User: The target is a RelA/SpoT domain-containing protein: MANNFGELVGLYEVQHHLFEQFKNAVVDCFRLEPTLNQTGKPTIHSIKARLKDPGHLFDKLERKALEADYVPITPEDFFSRITDLAGVRILHLYQDQFPEIHQFIEKKVKSQDWYLAEKPTAYSWDPEARGFFESLGLDVKLKESYYTSIHYLIKPKVSSDVCCEIQVRTLFEEIWGEIDHTINYPTPTKSKSCREQLRVLSKLVSTGTRLADSIFRTNEEILK
The starting design is a 63-residue minibinder: RRSNFSPEDLPRRRRDFDLYLSIFAFNLPPDMDGDDARDLLSLIERIAYRYFFFDDDDDDDWR

This is the structural model for those sequences.
Amino acid sequence: MANNFGELVGLYEVQHHLFEQFKNAVVDCFRLEPTLNQTGKPTIHSIKARLKDPGHLFDKLERKALEADYVPITPEDFFSRITDLAGVRILHLYQDQFPEIHQFIEKKVKSQDWYLAEKPTAYSWDPEARGFFESLGLDVKLKESYYTSIHYLIKPKVSSDVCCEIQVRTLFEEIWGEIDHTINYPTPTKSKSCREQLRVLSKLVSTGTRLADSIFRTNEEILK
Amino acid sequence: RRSNFSPEDLPRRRRDFDLYLSIFAFNLPPDMDGDDARDLLSLIERIAYRYFFFDDDDDDDWR
Repeated sequence: MANNFGELVGLYEVQHHLFEQFKNAVVDCFRLEPTLNQTGKPTIHSIKARLKDPGHLFDKLERKALEADYVPITPEDFFSRITDLAGVRILHLYQDQFPEIHQFIEKKVKSQDWYLAEKPTAYSWDPEARGFFESLGLDVKLKESYYTSIHYLIKPKVSSDVCCEIQVRTLFEEIWGEIDHTINYPTPTKSKSCREQLRVLSKLVSTGTRLADSIFRTNEEILK
Repeated sequence: RRSNFSPEDLPRRRRDFDLYLSIFAFNLPPDMDGDDARDLLSLIERIAYRYFFFDDDDDDDWR
């Protein structure tokens, strides 16, 4: 069966430098923001960023073609349907730091430095975390893997093919994801006991994130 | 390549690392097998250490 994956990967490769330019600009916005990087009390722990490898893009296109209800991707809708070509991940230590990061992103959108390609989404399973994110105006969606992350999809111009995905996570969620990857890559574990323990740990990571808020706030108050 | 970490932050990063490990250990299921719990905490420590003391890993398969 003929496919256009090579052509689509070629479209990305031609514009690769524009994706890199925007990714770097987004990283610089977070890295250089004084309110998020206060000496001795930074809101951002660290920033990870990447451009999707063309080979991994090809693999993704193959996987999407196997999905039920697949509609072929065309050159005309490629950049609107594949939105993770540039990625920036903002890591912070505890949940109470998230509103400042969210407000910064909202400020960049309100000032028209960035444009939202879609409504921001919080992926969470925990009902208590749902209330927190909903109070900030985010859509909340449950993922089957009990994945927890807040996603923003931004563009430098309204009519741009270039898009960057910002993911915001605590280190609890990031470390859980690394554990999941270690156990399930390159092939998912076949142990039902291990998978169930990972699901339980995901629920406890959310509870631990709230405990972390209390501990970090108390620790900072004592050290004043 | 620039590091996100300066030497002046090391005492705070060590404190935060120790707190993070304590939170993970406290939250493990109490009925988890003892050997499994030790293996998981060892994995958590190894992974967390990278995030608190090294920052040069990139992952291009984002989830």
Where does it sit?

Expert: Its two helices cover a largely hydrophobic target patch including Leu93, Leu171, Phe172, Ile175 and Phe216. Its acidic tail reaches the strands around target Lys48 and Arg89. All structures and outcomes here are computed predictions, not laboratory measurements.

User: Binder Leu19 rests against target Ile215 and Phe216, while binder Asp61 has no stable contact. Are Leu19→Ile and Asp61→Thr tolerated without loss of affinity?

Expert: Yes, and predicted affinity even improves. Ile19 keeps both contacts, and Thr61 meets target His181. Removing a charge may help the acidic tail settle, though neither edit is tested alone. This becomes the working design.

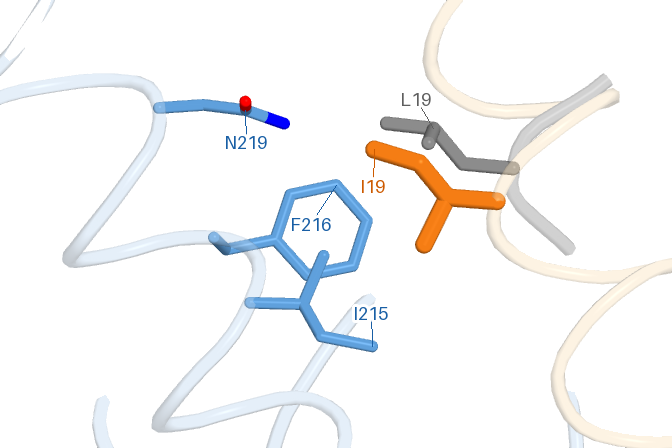
Leu19→Ile is shown near target Ile215 and Phe216, with the old side chain gray, the new one orange and target residues blue. In every panel, a dashed line is a polar contact in that particular model; the description keeps to bonds found in a majority of the models.

User: In the second helix, Tyr51 hydrogen-bonds to target His45, Lys48, Glu174 and Glu178. Terminal Arg63 engages target Lys52, His56 and Asp59. Is the binder improved by Tyr51→Leu and Arg63→His?

Expert: It appears so in the prediction. Leu51 touches only target Glu174, while His63 makes backbone hydrogen bonds to target Arg50 and Lys52 and lies against His56 and Tyr185. Binder Arg13 also gains target His45. A better-seated tail may outweigh the lost bonds. Both edits carry forward.

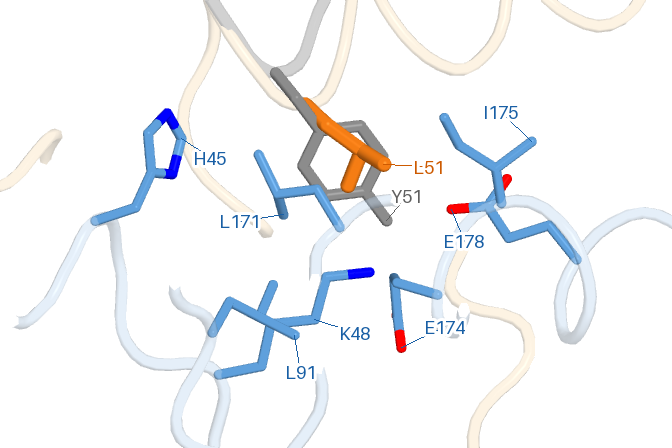
Tyr51→Leu is shown with target His45, Lys48, Glu174 and Glu178.

User: In the first helix, Arg13 bonds to the backbone of target His45, and Tyr20 to that of target Leu93, Leu171 and Phe172. Would the binder bind better or worse after Arg13→Leu and Tyr20→His?

Expert: Far worse, according to the prediction. The binder cannot be placed reliably, so there are no new contacts to interpret. Losing both backbone attachments is a plausible cause. The working design stays.

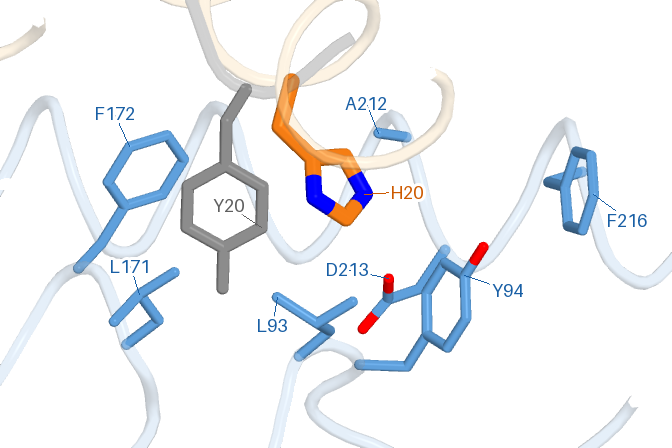
Tyr20→His is shown with target Leu93, Leu171 and Phe172.

User: Tyr20 also nestles against target Ile175 and Phe216, and Thr61 touches target Glu178 and His181. Are Tyr20→Thr and Thr61→Lys tolerated without loss of affinity?

Expert: No, predicted affinity falls sharply. Thr20 reaches only target Phe172, and Lys61 finds no lasting partner. Threonine is probably too short to fill tyrosine's pocket, though the tail edit may also hurt. Neither is kept.

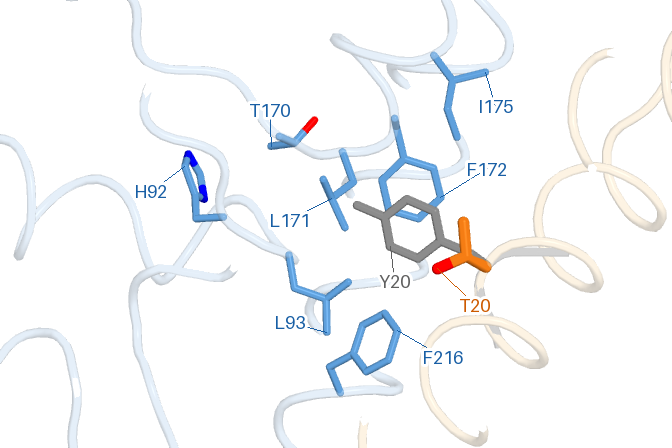
Tyr20→Thr is shown with target Phe172, Ile175 and Phe216.

User: Arg12 grazes target Gly40, Leu40 grazes target Ile179, and Tyr20 fills its pocket. Trp62 lies across target Lys48 to Arg50, Gly87 to Arg89, and Gln167. Is the binder improved by Arg12→Ser, Tyr20→Val, Leu40→Trp and Trp62→Gln?

Expert: It appears not; modelled binding worsens greatly, and the binder shifts. Trp40 gains target Ile183 and Gln197, but Ser12 is unengaged, Val20 retains only target Phe172, and Gln62 contacts just target Arg89 and His181. Losing two well-seated aromatic side chains likely outweighs the gain. All four edits are dropped.

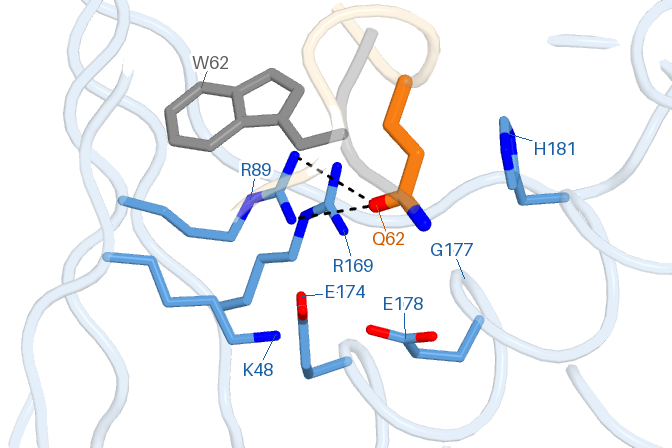
Trp62→Gln is shown with target Lys48, Arg89 and His181.

User: Leu51 touches target Glu174, and His63 leans on target His56 and Tyr185. Would binding be better or worse after Leu51→Tyr and His63→Glu?

Expert: Worse, the prediction suggests. Tyr51 recovers hydrogen bonds to target His45, Lys48 and Glu178, but binder Arg13 lets go of that histidine. Glu63 keeps the backbone bonds while losing the ring contacts, which may matter more than what tyrosine restores. The working design is unchanged.

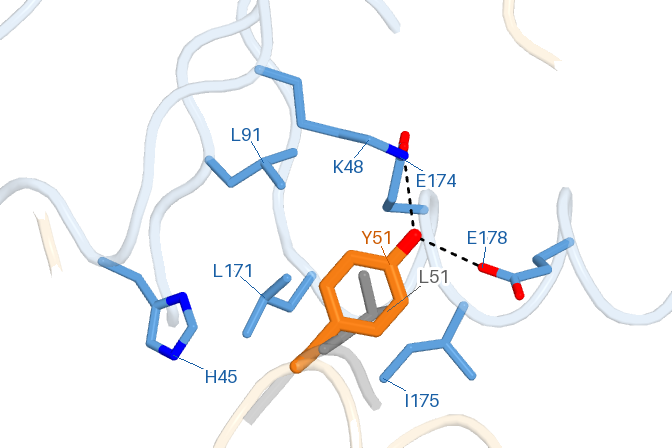
Leu51→Tyr is shown with target His45, Lys48 and Glu178.

User: Arg13 holds target His45, while Thr61 sits against target Glu178 and His181. Are Arg13→Thr and Thr61→Leu tolerated without loss of affinity?

Expert: No, a large loss is predicted, and no dependable binding arrangement emerges. Threonine may lack arginine's reach, and leucine may suit its polar surroundings poorly, but no contacts are available to confirm either idea. Both are discarded.

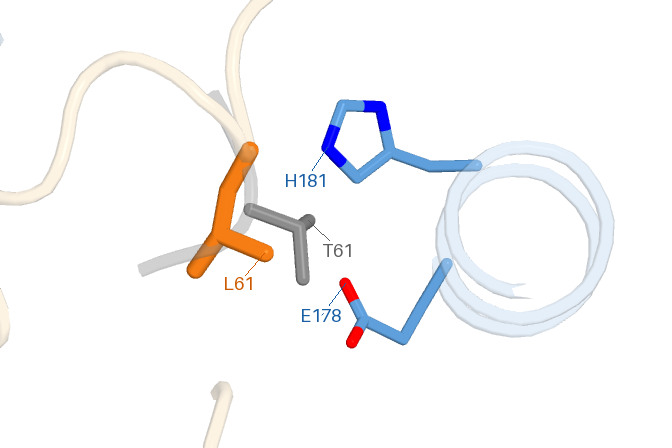
Thr61→Leu is shown with target Glu178 and His181.

User: Tyr20 both packs in its pocket and bonds to the target backbone, and Thr61 has a backbone hydrogen bond to target His181. Is the binder improved by Tyr20→Phe and Thr61→His?

Expert: It appears not; predicted binding worsens. Phe20 still meets target Leu171, Phe172 and Ile175 but makes no hydrogen bonds, suggesting that the hydroxyl matters. The tail may share the blame, since His61 only brushes target Arg89 and Glu178, and binder His63 loses backbone bonds. Neither edit stays.

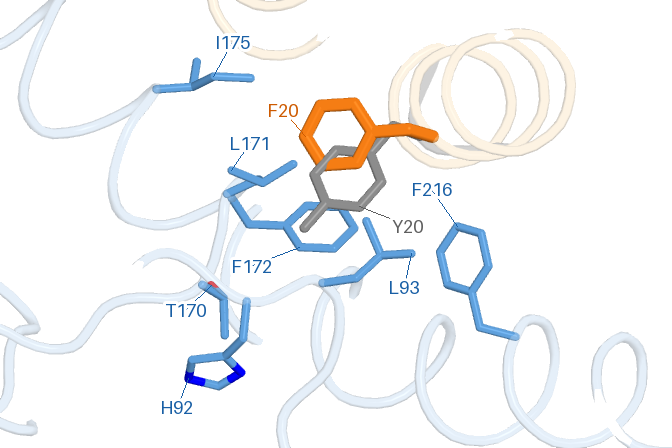
Tyr20→Phe is shown with target Leu171, Phe172 and Ile175.

User: Asp16, in the first helix, lies against target Leu93 and Phe216, and Trp62 spans the target strands. Would binding be better or worse after Asp16→Phe and Trp62→Met?

Expert: Worse, as modelled. Phe16 adds target Asn219 and Glu220, but Met62 gives up target Lys48, Ala49 and Gln167. A flexible side chain probably covers this surface less well than tryptophan's broad ring. The working design stands.

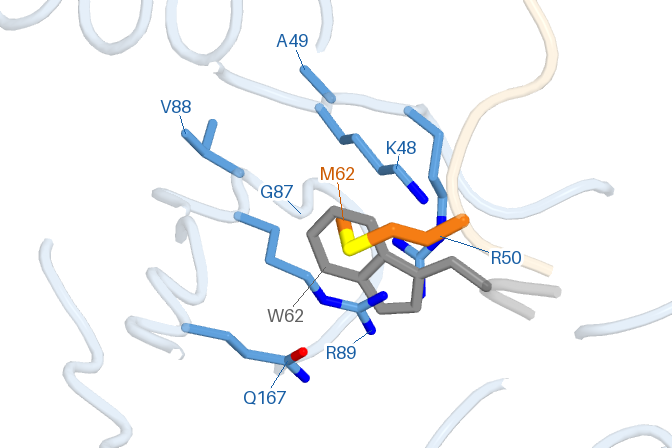
Trp62→Met is shown with target Lys48, Arg50, Arg89 and Gln167.

User: Arg15, in the first helix, contacts target Leu223, and Leu28, in the connecting loop, skims target Leu204. Are Arg15→Glu and Leu28→Phe tolerated without loss of affinity?

Expert: No, computed affinity drops steeply. Glu15 hydrogen-bonds to target Asn219 and Phe28 presses against target Leu204, yet binder Tyr20 loses its bond to target Phe172 and its contact with Ile175. The edits may disturb that pocket indirectly. Both are set aside.

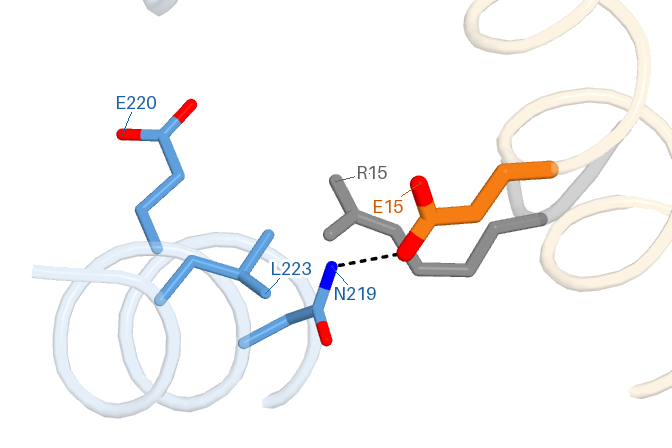
Arg15→Glu is shown with target Asn219, Glu220 and Leu223.

User: Arg12 lightly touches target Gly40. Binder Arg50, in the second helix, forms a salt bridge with target Glu178 but sits near the like charge of target Lys48. Is the binder improved by Arg12→Glu and Arg50→Met?

Expert: It appears not; predicted binding is much weaker. Glu12 remains marginal, and Met50 has no stable partner. The lost salt bridge is a likely cause, although making an acidic binder more negative could contribute. Neither carries forward.

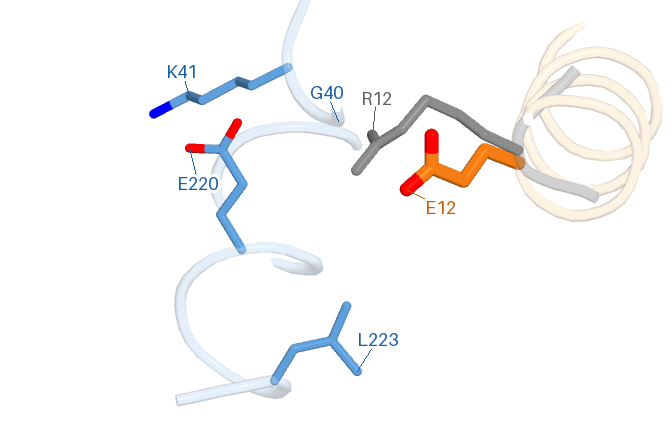
Arg12→Glu is shown with target Gly40, Lys41 and Glu220.

User: Asp16 touches target Leu93 and Phe216, and Met32 in the connecting loop is unengaged. Ile47 meets target Ile175, Glu178 and Ile179, and Asp56 meets target Lys48. Would binding be better or worse after Asp16→Gln, Met32→Tyr, Ile47→Val and Asp56→Leu?

Expert: Better, by the prediction. Gln16, Val47 and Leu56 keep those partners, while Tyr32 reaches target Glu196 and Val200. Binder Asn27 and Leu40 also gain target Thr207 and Val200, respectively. Broader packing and less negative charge may both help, but no single edit can be credited. All four enter the working design.

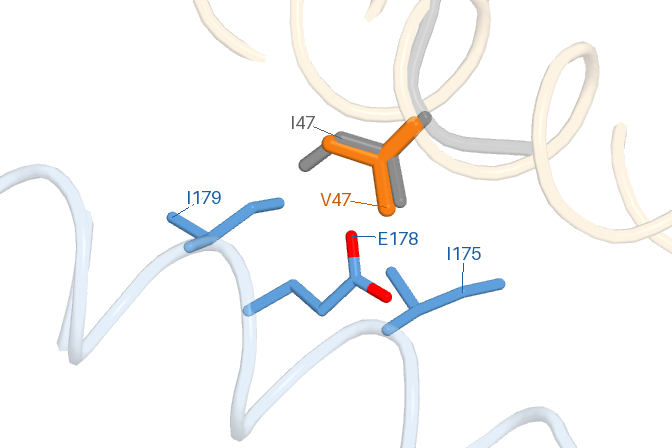
Ile47→Val is shown with target Ile175, Glu178 and Ile179.

User: Ser3, near the binder's start, grazes target Arg31, and Trp62 covers the target strands. Are Ser3→Ala and Trp62→Phe tolerated without loss of affinity?

Expert: No, expected affinity is far lower. Ala3 makes no lasting contact, and Phe62 loses target Ala49 and Gln167 despite gaining a backbone bond to target Arg50. The smaller ring may anchor the tail less firmly. The edits are dropped.

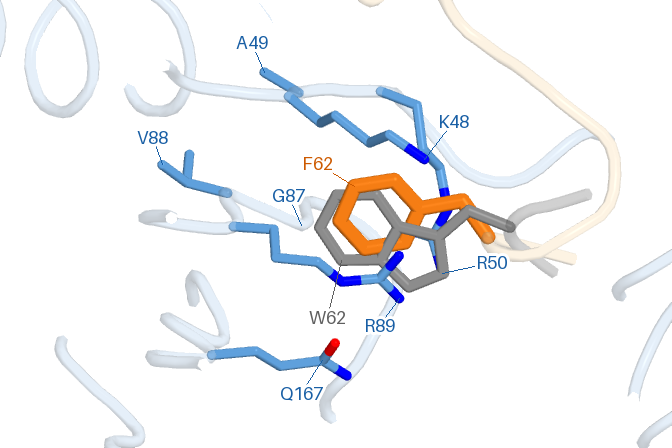
Trp62→Phe is shown with target Ala49, Arg50 and Gln167.

User: Tyr20 occupies its pocket, and Tyr32 touches target Glu196 and Val200. Leu43 meets target Ile179, and Leu56 meets target Lys48. Is the binder improved by Tyr20→Ile, Tyr32→Leu, Leu43→Tyr and Leu56→Trp?

Expert: It appears not; modelled binding worsens markedly. Tyr43 adds a hydrogen bond to target Thr182, but Ile20 loses the backbone bonds and some packing, while Leu32 and Trp56 make only glancing contacts. Losing Tyr20 is again a likely contributor. The working design remains.

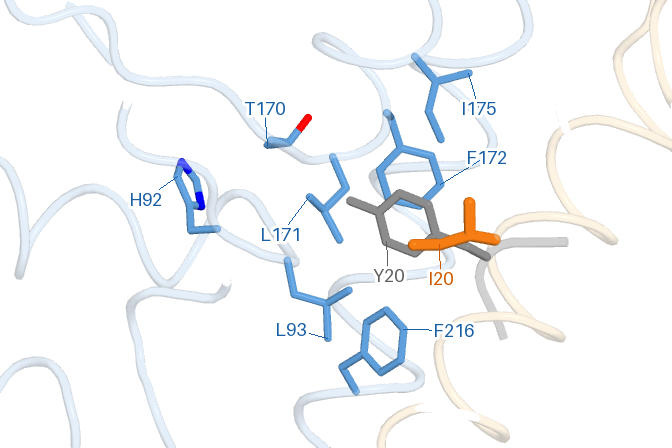
Tyr20→Ile is shown with target Leu93, Leu171 and Phe172.

User: Ser3 brushes target Arg31, Leu43 rests on target Ile179, binder Arg46 has no regular partner, and Trp62 lies on the strands. Would binding be better or worse after Ser3→Ala, Leu43→Arg, Arg46→Pro and Trp62→Phe?

Expert: Worse, the prediction indicates. Ala3 and Pro46 are unengaged, Arg43 bonds to target Gln197, and Phe62 retains tryptophan's partners. Binder Val47 and Leu51 lose target Ile179 and Leu171, respectively, perhaps because proline strains the second helix. None of the edits is kept.

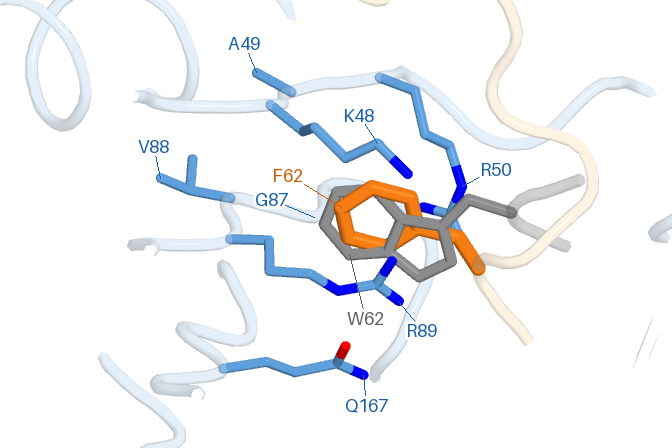
Trp62→Phe is shown with target Lys48, Gly87 and Arg89.

User: Ser6, in the opening loop, has no stable contact, and Trp62 has its usual strand partners. Are Ser6→Pro and Trp62→Phe tolerated without loss of affinity?

Expert: No, much of the predicted affinity is lost. Pro6 stays unengaged, and Phe62 touches the same residues as tryptophan. Binder Leu51 loses target Leu171, and binder His63 loses packing against target His56, but these modest changes hardly explain so large a drop. Both edits are discarded.

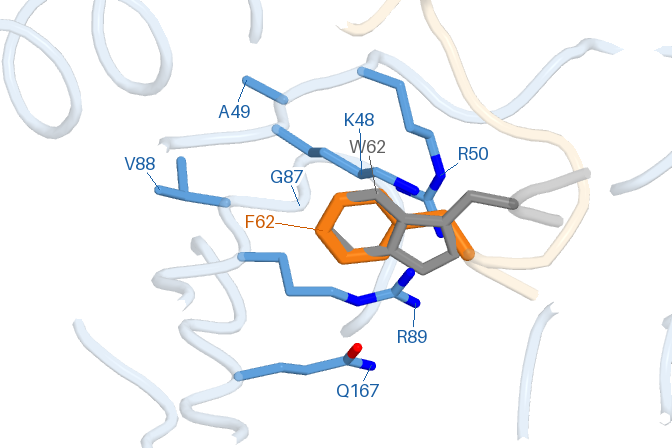
Trp62→Phe is shown with target Arg50, Val88 and Gln167.

User: Which design comes out best overall?

Expert: The working design carrying Asp16→Gln, Leu19→Ile, Met32→Tyr, Ile47→Val, Tyr51→Leu, Asp56→Leu, Asp61→Thr and Arg63→His. It is predicted to bind far better than the start, with a confidently modelled interface.
Its sequence is: RRSNFSPEDLPRRRRQFDIYLSIFAFNLPPDYDGDDARDLLSLIERVAYRLFFFDLDDDDTWH

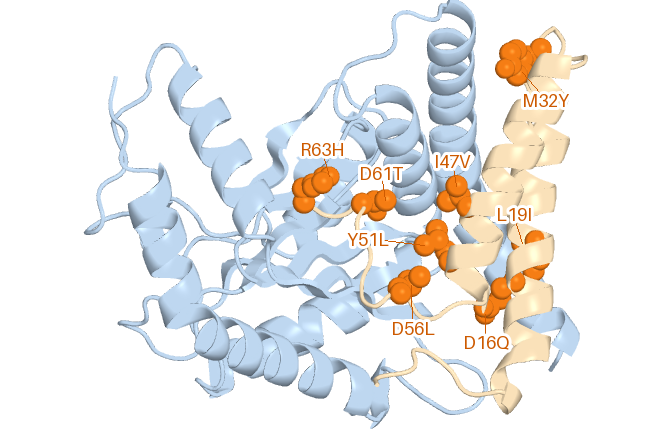
The final complex is shown with the target pale blue, the binder pale orange and side chains that differ from the start as orange spheres.

User: What does this target want from a binder?

Expert: The predictions favor two aromatic anchors. Binder Tyr20 combines hydrophobic packing with hydrogen bonds to the backbone of target Leu93, Leu171 and Phe172, while binder Trp62 spreads a broad ring across the strands. Every design replacing either fares worse, though always alongside other edits.

Around them, the predictions favor hydrophobic side chains at binder positions 19, 23, 24, 47, 51 and 52, and arginines at 13 and 50 to reach target His45 and Glu178. Binder Tyr32, a small polar Thr61 and the ring of His63 extend the edges in the improved designs. They argue against shrinking the anchors, removing those arginines or putting proline in the second helix, and extra peripheral contacts do not rescue designs that lose an anchor.